# Shaping a nanobody against a bacterial PEGA domain

A tryptophan, the only one in the target sequence, lies in a loop of this bacterial PEGA domain-containing protein, just after a proline and an asparagine. The starting nanobody was modelled against that loop.

Target sequence: MEHVIVRFPESRIVFIDGAEGGITNRRLRVDEGTHTFKLADPKDYTPNWRRPTVTGTNPNKPMEVIFEKIQV

Starting nanobody: QVQLVETGGGSVQAGDSLTLSCAASERITGMIEIGWYRQVPGKEREPVAALILILGSTNYADSVEGRFTISRDNAKNTMYLRMSSLKPEDTAVYYCAARVLTRRGTSEQYWGQGTQVTVSS

This is the structural model for those sequences.
């Protein structure tokens, strides 16, 4: 069991491998391995996806997966 | 209407290199990302690599980082994916995709038709 925080300036539903996996800026639990992270609509964030290999994490050292809000 | 056309697919042996091309039918105004996805039959399309134009950076799936290189020739409206050290697990249909800003703060994605890459052991 690995630990991830998906960072974004807003609260947003996080999709992990196409399934709802939690909320941004909160510690999430994911299986060890390579996963695709995306956010729920609207598509106002970049990059469109992150696909890291999640390994070697614990509750005190979660992996951070960062998305930025598109500035217009 | 922008069209994306992939070329360069084919059959190769494990360890070989192959370069895919994605040509746009016209210059795309408002493009913020352009990249590659791949799909194995029976599985969902997975992202591979992208140029994040709005950030000036590249984004790779960890499974291909160090082996694949994405690049762009703006004069030709063409993006490339250089794939080296190919493995049988890289076998898939590869799709080019462009993400275009359509409203303040939102975007849409356009897809190519796909090109088959087959890597034999």

All structures and binding outcomes here were computed, and none was measured. Numbering is sequential along each chain and follows no antibody scheme. Residues belong to the nanobody unless marked as the target's, and each round mutated the incumbent, the best design so far.

## Round 1: Ile52 to Phe

Ile52, in CDR2, rested against target Pro47. After its mutation to Phe, predicted affinity was far lower, and the starting design stayed. No reliable pose emerged, perhaps because the aromatic ring did not fit the space beside the proline.

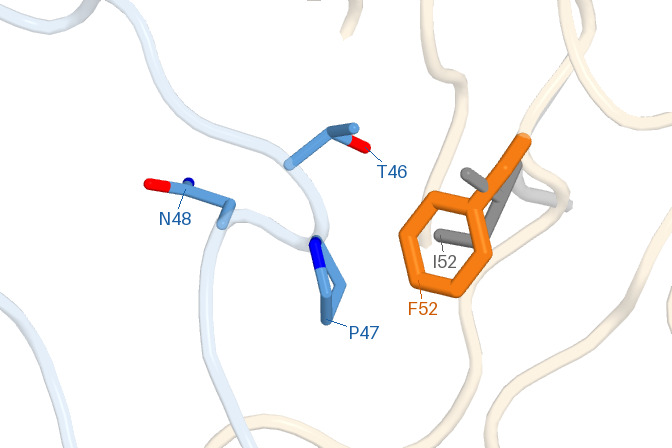
Ile52 to Phe near target Thr46, Pro47 and Asn48, with the old side chain gray, the new one orange and target residues blue. These views use one predicted model apiece and draw its polar contacts as dashes; the text goes by what most predictions agree on, which may be fewer bonds.

## Round 2: Asn59 to Lys, Leu101 to Phe, Arg104 to Met

Asn59, in CDR2, lay against target Trp49 and hydrogen-bonded to its backbone, while Leu101 and Arg104, in CDR3, grazed the target's C-terminal end. The variant was predicted to bind much less strongly than the incumbent. Its placement was uncertain, though losing the Asn59 amide was a plausible cause.

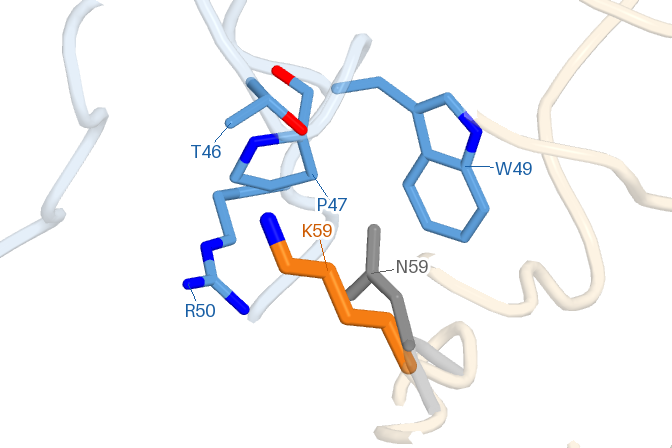
Asn59 to Lys, laid onto the earlier pose, near target Pro47 and Trp49.

## Round 3: Ile54 to Glu, Asn59 to Thr, Arg104 to Asn

Ile54, in CDR2, touched target Thr46 and Ile70; Asn59 held target Trp49, and Arg104 brushed target Val72. This variant was dropped, with far worse predicted binding and no dependable pose. Glu may have been costly to bury, or Thr too short to reach the backbone.

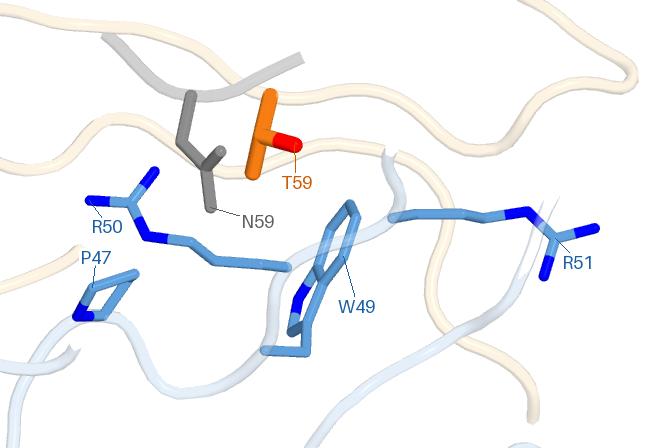
Asn59 to Thr near target Pro47, Trp49 and Arg50.

## Round 4: Arg99 to Ser, Gly105 to Arg, Gln109 to Thr

In CDR3, Arg99 hydrogen-bonded to the backbone of target Tyr45 and leaned on target Asn48. Gln109 bonded to that asparagine, and Gly105 made only glancing contacts. With these mutations, predicted binding went up, giving a new incumbent.

Ser99 and CDR1's Glu33 now hydrogen-bonded to the side chain of target Asn48, replacing Gln109 and Tyr37, while Arg105 settled against target Val72. Smaller side chains may have let the asparagine sit more comfortably, although no mutation could be credited separately.

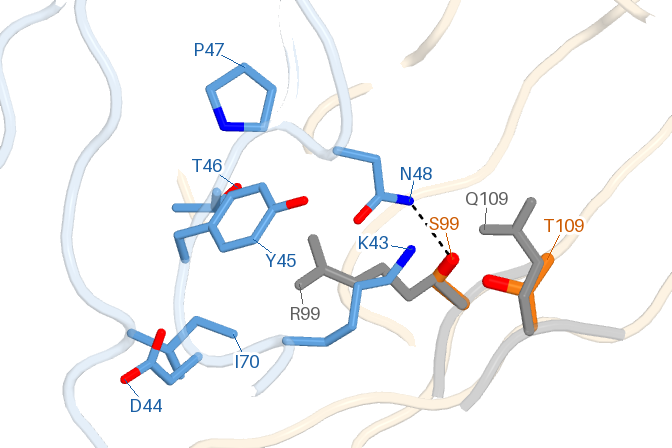
Arg99 to Ser and Gln109 to Thr near target Lys43, Tyr45 and Asn48.

## Round 5: Leu55 to Ser, Asn59 to Ile, Ser99 to Arg

Leu55, in CDR2, covered target Thr46 and Glu68, while Asn59 and Ser99 bonded to target Trp49 and Asn48, respectively. Carrying these mutations, the nanobody was expected to attach far less firmly and was set aside. No credible pose was found, possibly because a hydrophobic contact and both hydrogen bonds were disturbed together.

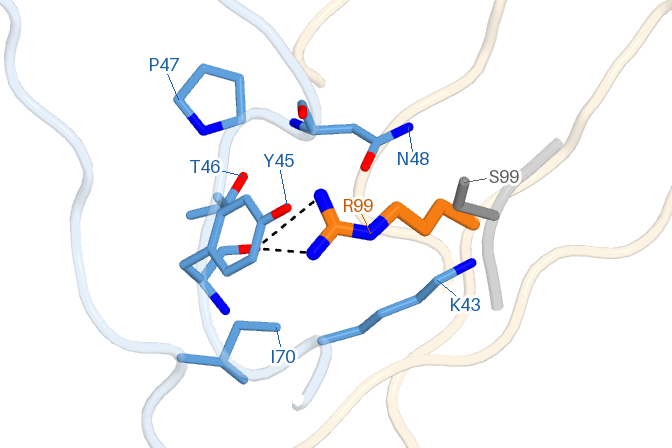
Ser99 to Arg near target Tyr45 and Asn48.

## Round 6: Ser57 to Gly, Ser99 to Arg, Arg105 to Gly

Ser57, in CDR2, had no lasting contact; Ser99 bonded to target Asn48, and Arg105 touched target Val72. Afterwards, predicted affinity was much lower, and the incumbent stood.

Arg99 regained the backbone of target Tyr45, but Glu33 lost its bond to the side chain of target Asn48, and Glu46 its salt bridge to target Arg51. The arginine may have displaced a better arrangement, though either glycine could also have loosened a loop.

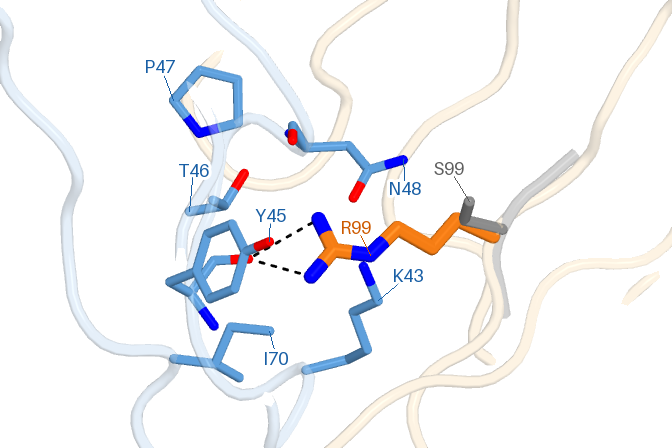
Ser99 to Arg beside target Tyr45, Thr46 and Asn48.

## Round 7: Glu33 to Met, Leu55 to Ala, Asn59 to Lys

Glu33 bonded to both the backbone and side chain of target Asn48, Leu55 met target Thr46 and Glu68, and Asn59 held target Trp49. The variant was computed to bind far less strongly and was discarded. It lacked a trustworthy pose, perhaps partly because Met cannot reproduce a carboxylate's hydrogen bonds.

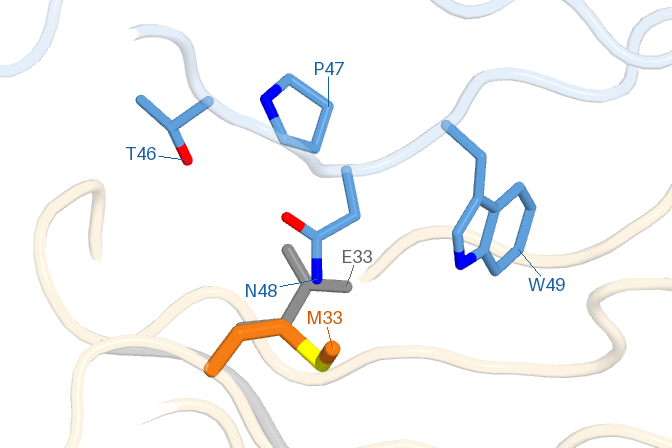
Glu33 to Met, laid onto the earlier pose, near target Asn48 and Trp49.

## Round 8: Ile32 to Val, Leu53 to Ile, Ser57 to Thr

Ile32, in CDR1, brushed target Ile70, whereas Leu53 and Ser57 had no steady partner. This variant was kept as the incumbent, with better predicted binding.

None of the new residues made a lasting contact, but Asn59 gained contacts with target Pro47 and Arg50, and Glu33 with target Trp49, while Tyr37, Ile54 and Leu55 each lost one. The β-branched replacements may have acted indirectly, by adjusting the loops.

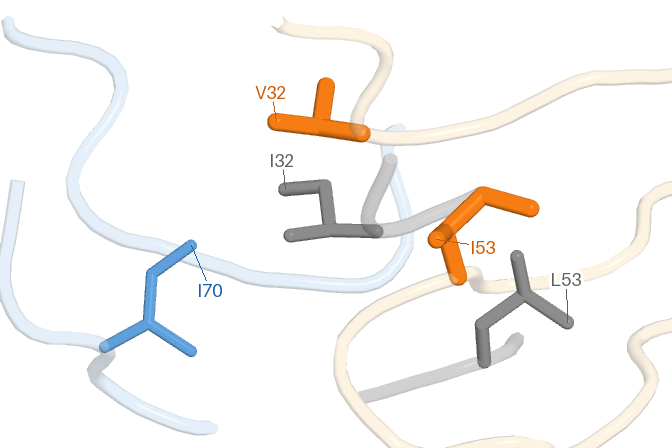
Ile32 to Val and Leu53 to Ile, with target Ile70.

## Round 9: Gly30 to Arg

Gly30, in CDR1, had no steady contact with the target. With Arg in its place, predicted binding went up, and the mutation was carried forward.

Arg30 also stayed clear of the target. Tyr37, Ile54 and Leu55 recovered their packing on target Trp49, Thr46 and Glu68, respectively, while some other contacts lapsed. Replacing glycine may have stiffened CDR1, but the contacts did not establish a cause.

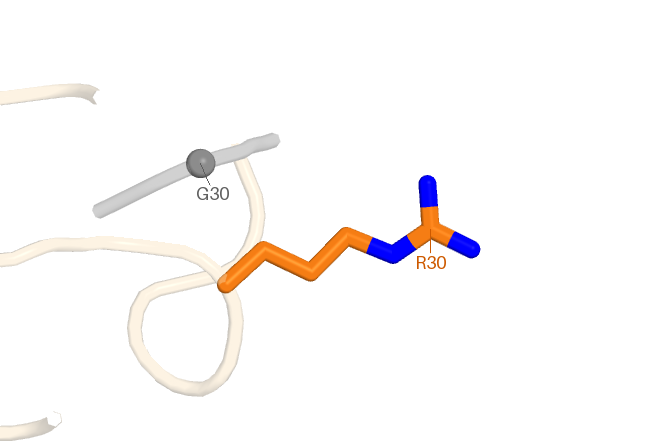
Gly30 to Arg, with the old nanobody laid onto the new pose and no target residue close enough to draw.

## Round 10: Glu33 to Thr, Thr106 to Trp, Ser107 to Lys

Glu33 held target Asn48. In CDR3, Thr106 lay against target Lys43 and Asp44, and Ser107 paired backbones with that lysine. So mutated, the nanobody was expected to attach much less firmly and was rejected. No pose was convincing; shortened reach, added bulk and like charges could each have contributed.

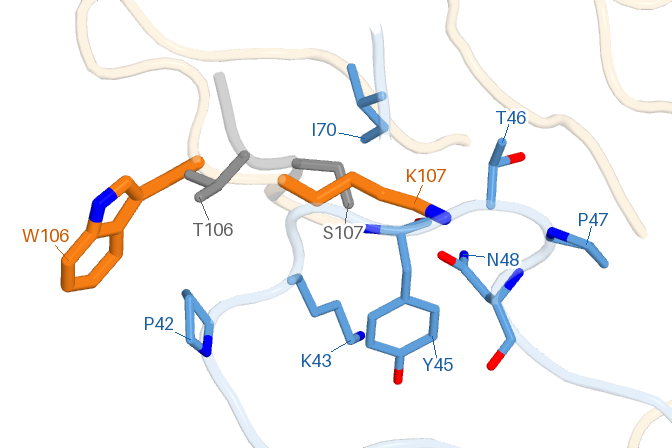
Thr106 to Trp and Ser107 to Lys, laid onto the earlier pose, near target Pro42 and Lys43.

## Round 11: Arg105 to Gly

Arg105 rested on target Val72. After mutation to Gly, predicted affinity was about the same, and the incumbent was retained. Gly105 only skimmed the target and Leu101 also lost its packing on target Val72, suggesting that this edge contributed little.

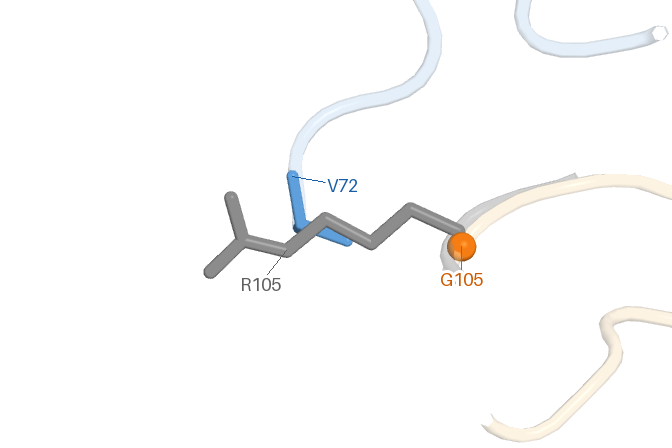
Arg105 to Gly beside target Val72.

## Round 12: Leu55 to Asp, Asn59 to Gly, Leu101 to Phe

Leu55 touched target Thr46 and Glu68, Asn59 spanned target Pro47 and Trp49, and Leu101 met target Val72. The variant was predicted to bind much less strongly and went no further. Its pose was unresolved, but Asp may have repelled target Glu68, and Gly offered no side chain to bond with.

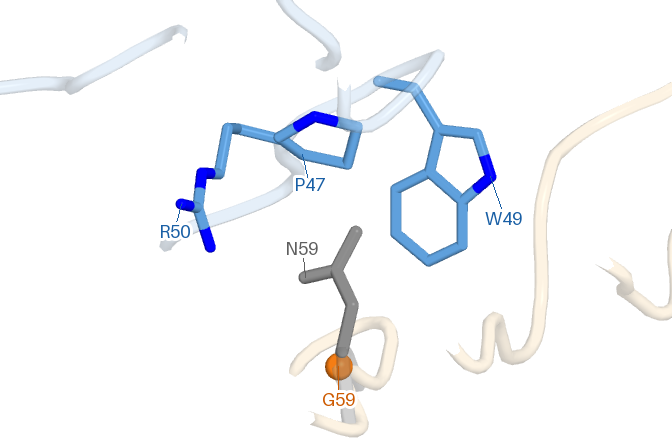
Asn59 to Gly near target Pro47, Trp49 and Arg50.

## Round 13: Ile52 to Leu

Ile52 still sat against target Pro47. The Leu variant was dropped, its predicted binding far worse.

The nanobody shifted: Leu52 met target Ile70, and Glu33 left the backbone of target Asn48 and formed a salt bridge with target Lys43. Since Leu and Ile are isomers, this failure, alongside that of Phe, suggested a requirement for shape beyond hydrophobicity.

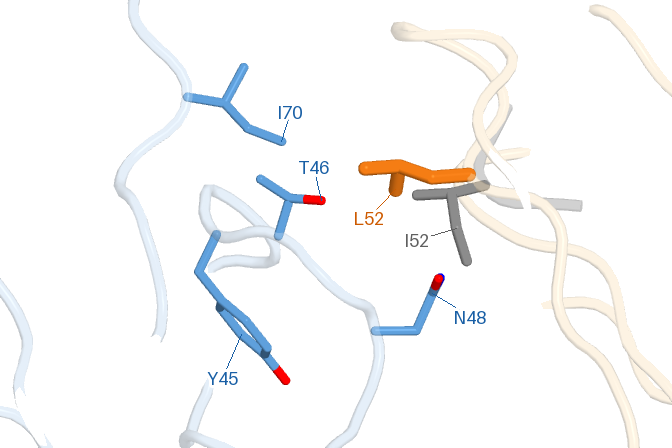
Ile52 to Leu, with the old nanobody laid onto the new pose, near target Thr46, Asn48 and Ile70.

## Round 14: Glu33 to Lys, Ser99 to Thr, Leu101 to Asn

Glu33 and Ser99 shared target Asn48, and Leu101 touched target Val72. With these mutations, predicted binding fell sharply, leaving the incumbent in place. No reliable pose remained, possibly because Lys cannot accept hydrogen bonds as Glu did.

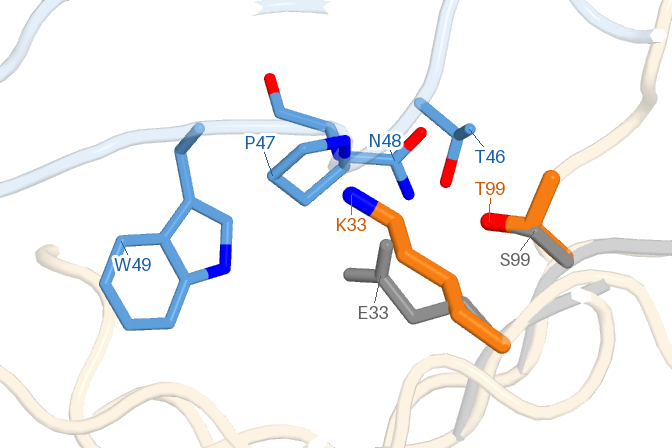
Glu33 to Lys and Ser99 to Thr, laid onto the earlier pose, near target Asn48.

## Round 15: Ile52 to Phe, Asn59 to Ala, Thr109 to Ser

Ile52 and Asn59 both contacted target Pro47, while Thr109 grazed target Lys43 and Asn48. Carrying these mutations, the nanobody was expected to attach far less firmly and was not kept. It could not be placed with confidence, for which Phe52 alone had sufficed earlier.

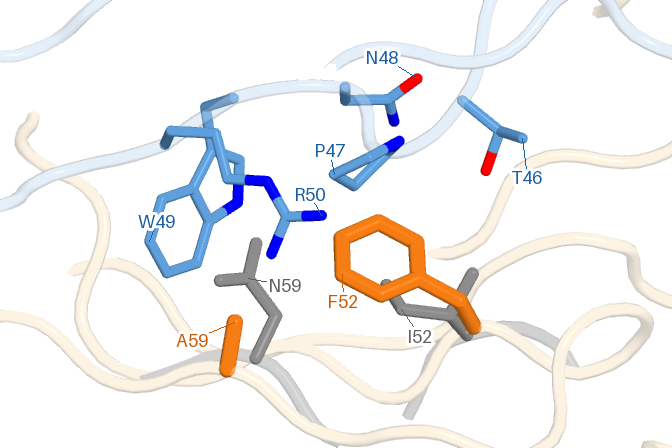
Ile52 to Phe and Asn59 to Ala, laid onto the earlier pose, near target Pro47 and Trp49.

## Round 16: Ile52 to Phe, Leu55 to Phe, Ser107 to Arg

Ile52 met target Pro47, Leu55 met target Thr46 and Glu68, and Ser107 bonded to the backbone of target Lys43. Afterwards, predicted affinity was far lower, and the incumbent stood. The pose was again indeterminate, and Phe52 probably masked any effect of the other mutations.

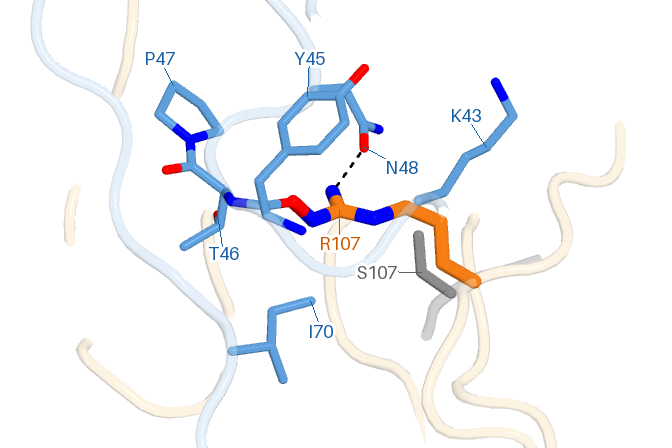
Ser107 to Arg near target Lys43 and Asn48.

## Round 17: Glu33 to Asp

Glu33 hydrogen-bonded to the backbone and side chain of target Asn48. The Asp variant was predicted to bind much less strongly and was discarded.

In a shifted pose, Asp33 still touched target Asn48 but had lost those bonds, pairing instead with target Lys43. Asp keeps the charge but is one methylene shorter, so reach appeared to matter.

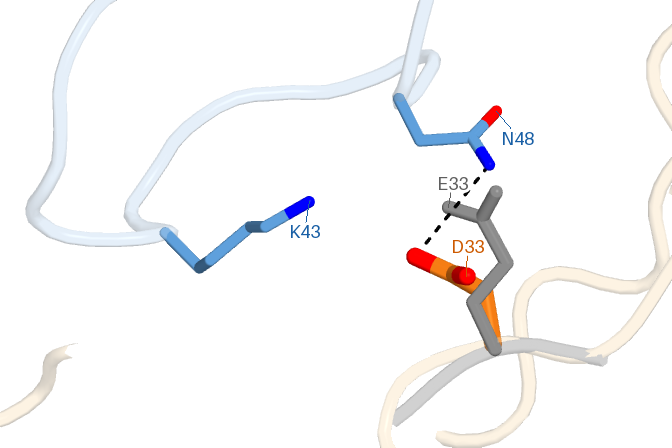
Glu33 to Asp, with the old nanobody laid onto the new pose, near target Lys43 and Asn48.

## Round 18: Thr29 to Val, Ser99 to Gly, Arg105 to Gly

Thr29, in CDR1, had no steady contact; Ser99 bonded to target Asn48, and Arg105 touched target Val72. This variant was dropped, with far worse predicted binding.

Gly105 bonded to the backbone of target Lys43, but Gly99 held nothing. Because Gly105 alone had been neutral, the missing serine hydroxyl was the likeliest cause, although Val29 or the paired glycines could have contributed.

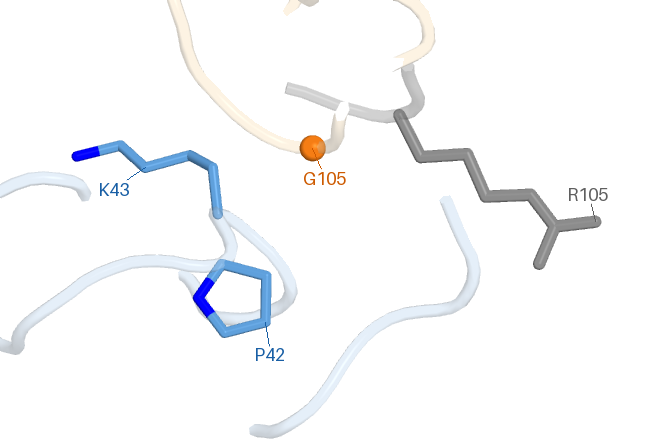
Arg105 to Gly, with the old nanobody laid onto the new pose, near target Pro42 and Lys43.

## The final design

The best design came from round 9 and combined the mutations of rounds 4, 8 and 9. It was predicted to bind far better than the starting nanobody, with a confidently modelled interface.

Final nanobody: QVQLVETGGGSVQAGDSLTLSCAASERITRMVEIGWYRQVPGKEREPVAALIIILGTTNYADSVEGRFTISRDNAKNTMYLRMSSLKPEDTAVYYCAASVLTRRRTSETYWGQGTQVTVSS

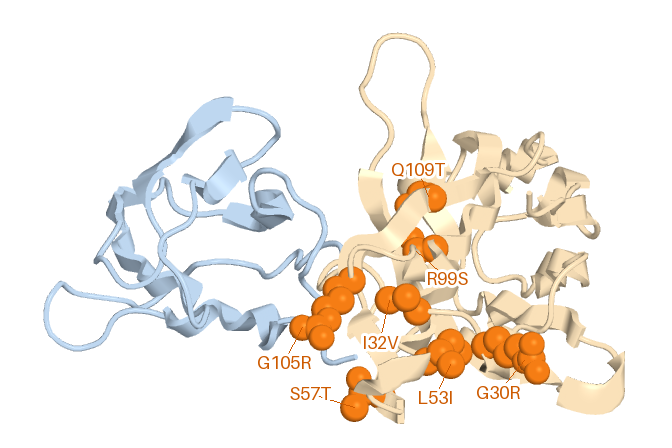
The final complex, with the target pale blue, the nanobody pale orange and side chains that differ from the start as orange spheres.

## What the target wants from a binder

The predictions favored a close fit around target Pro47, Asn48 and Trp49. Single mutations gave the clearest evidence: position 52 wanted the shape of Ile against the proline, and position 33 the length of Glu to reach the asparagine. A small hydroxyl at Ser99, an amide at Asn59 and a hydrophobic Leu55 also appeared preferred, though these were changed only in combinations.

Framework residues Tyr37, Glu46, Pro47, Ala61 and Asp62 completed the interface, chiefly around target Trp49 and Arg51, but were never varied. Arg105 seemed dispensable, while Arg30 helped without any steady contact.

The predictions argued against Phe or Leu at position 52, against shortening Glu33, and, less directly, against replacing Asn59 or Ser99. Conservative chemistry offered no protection at the core of this site, where geometry appeared to count as much as charge or hydrophobicity.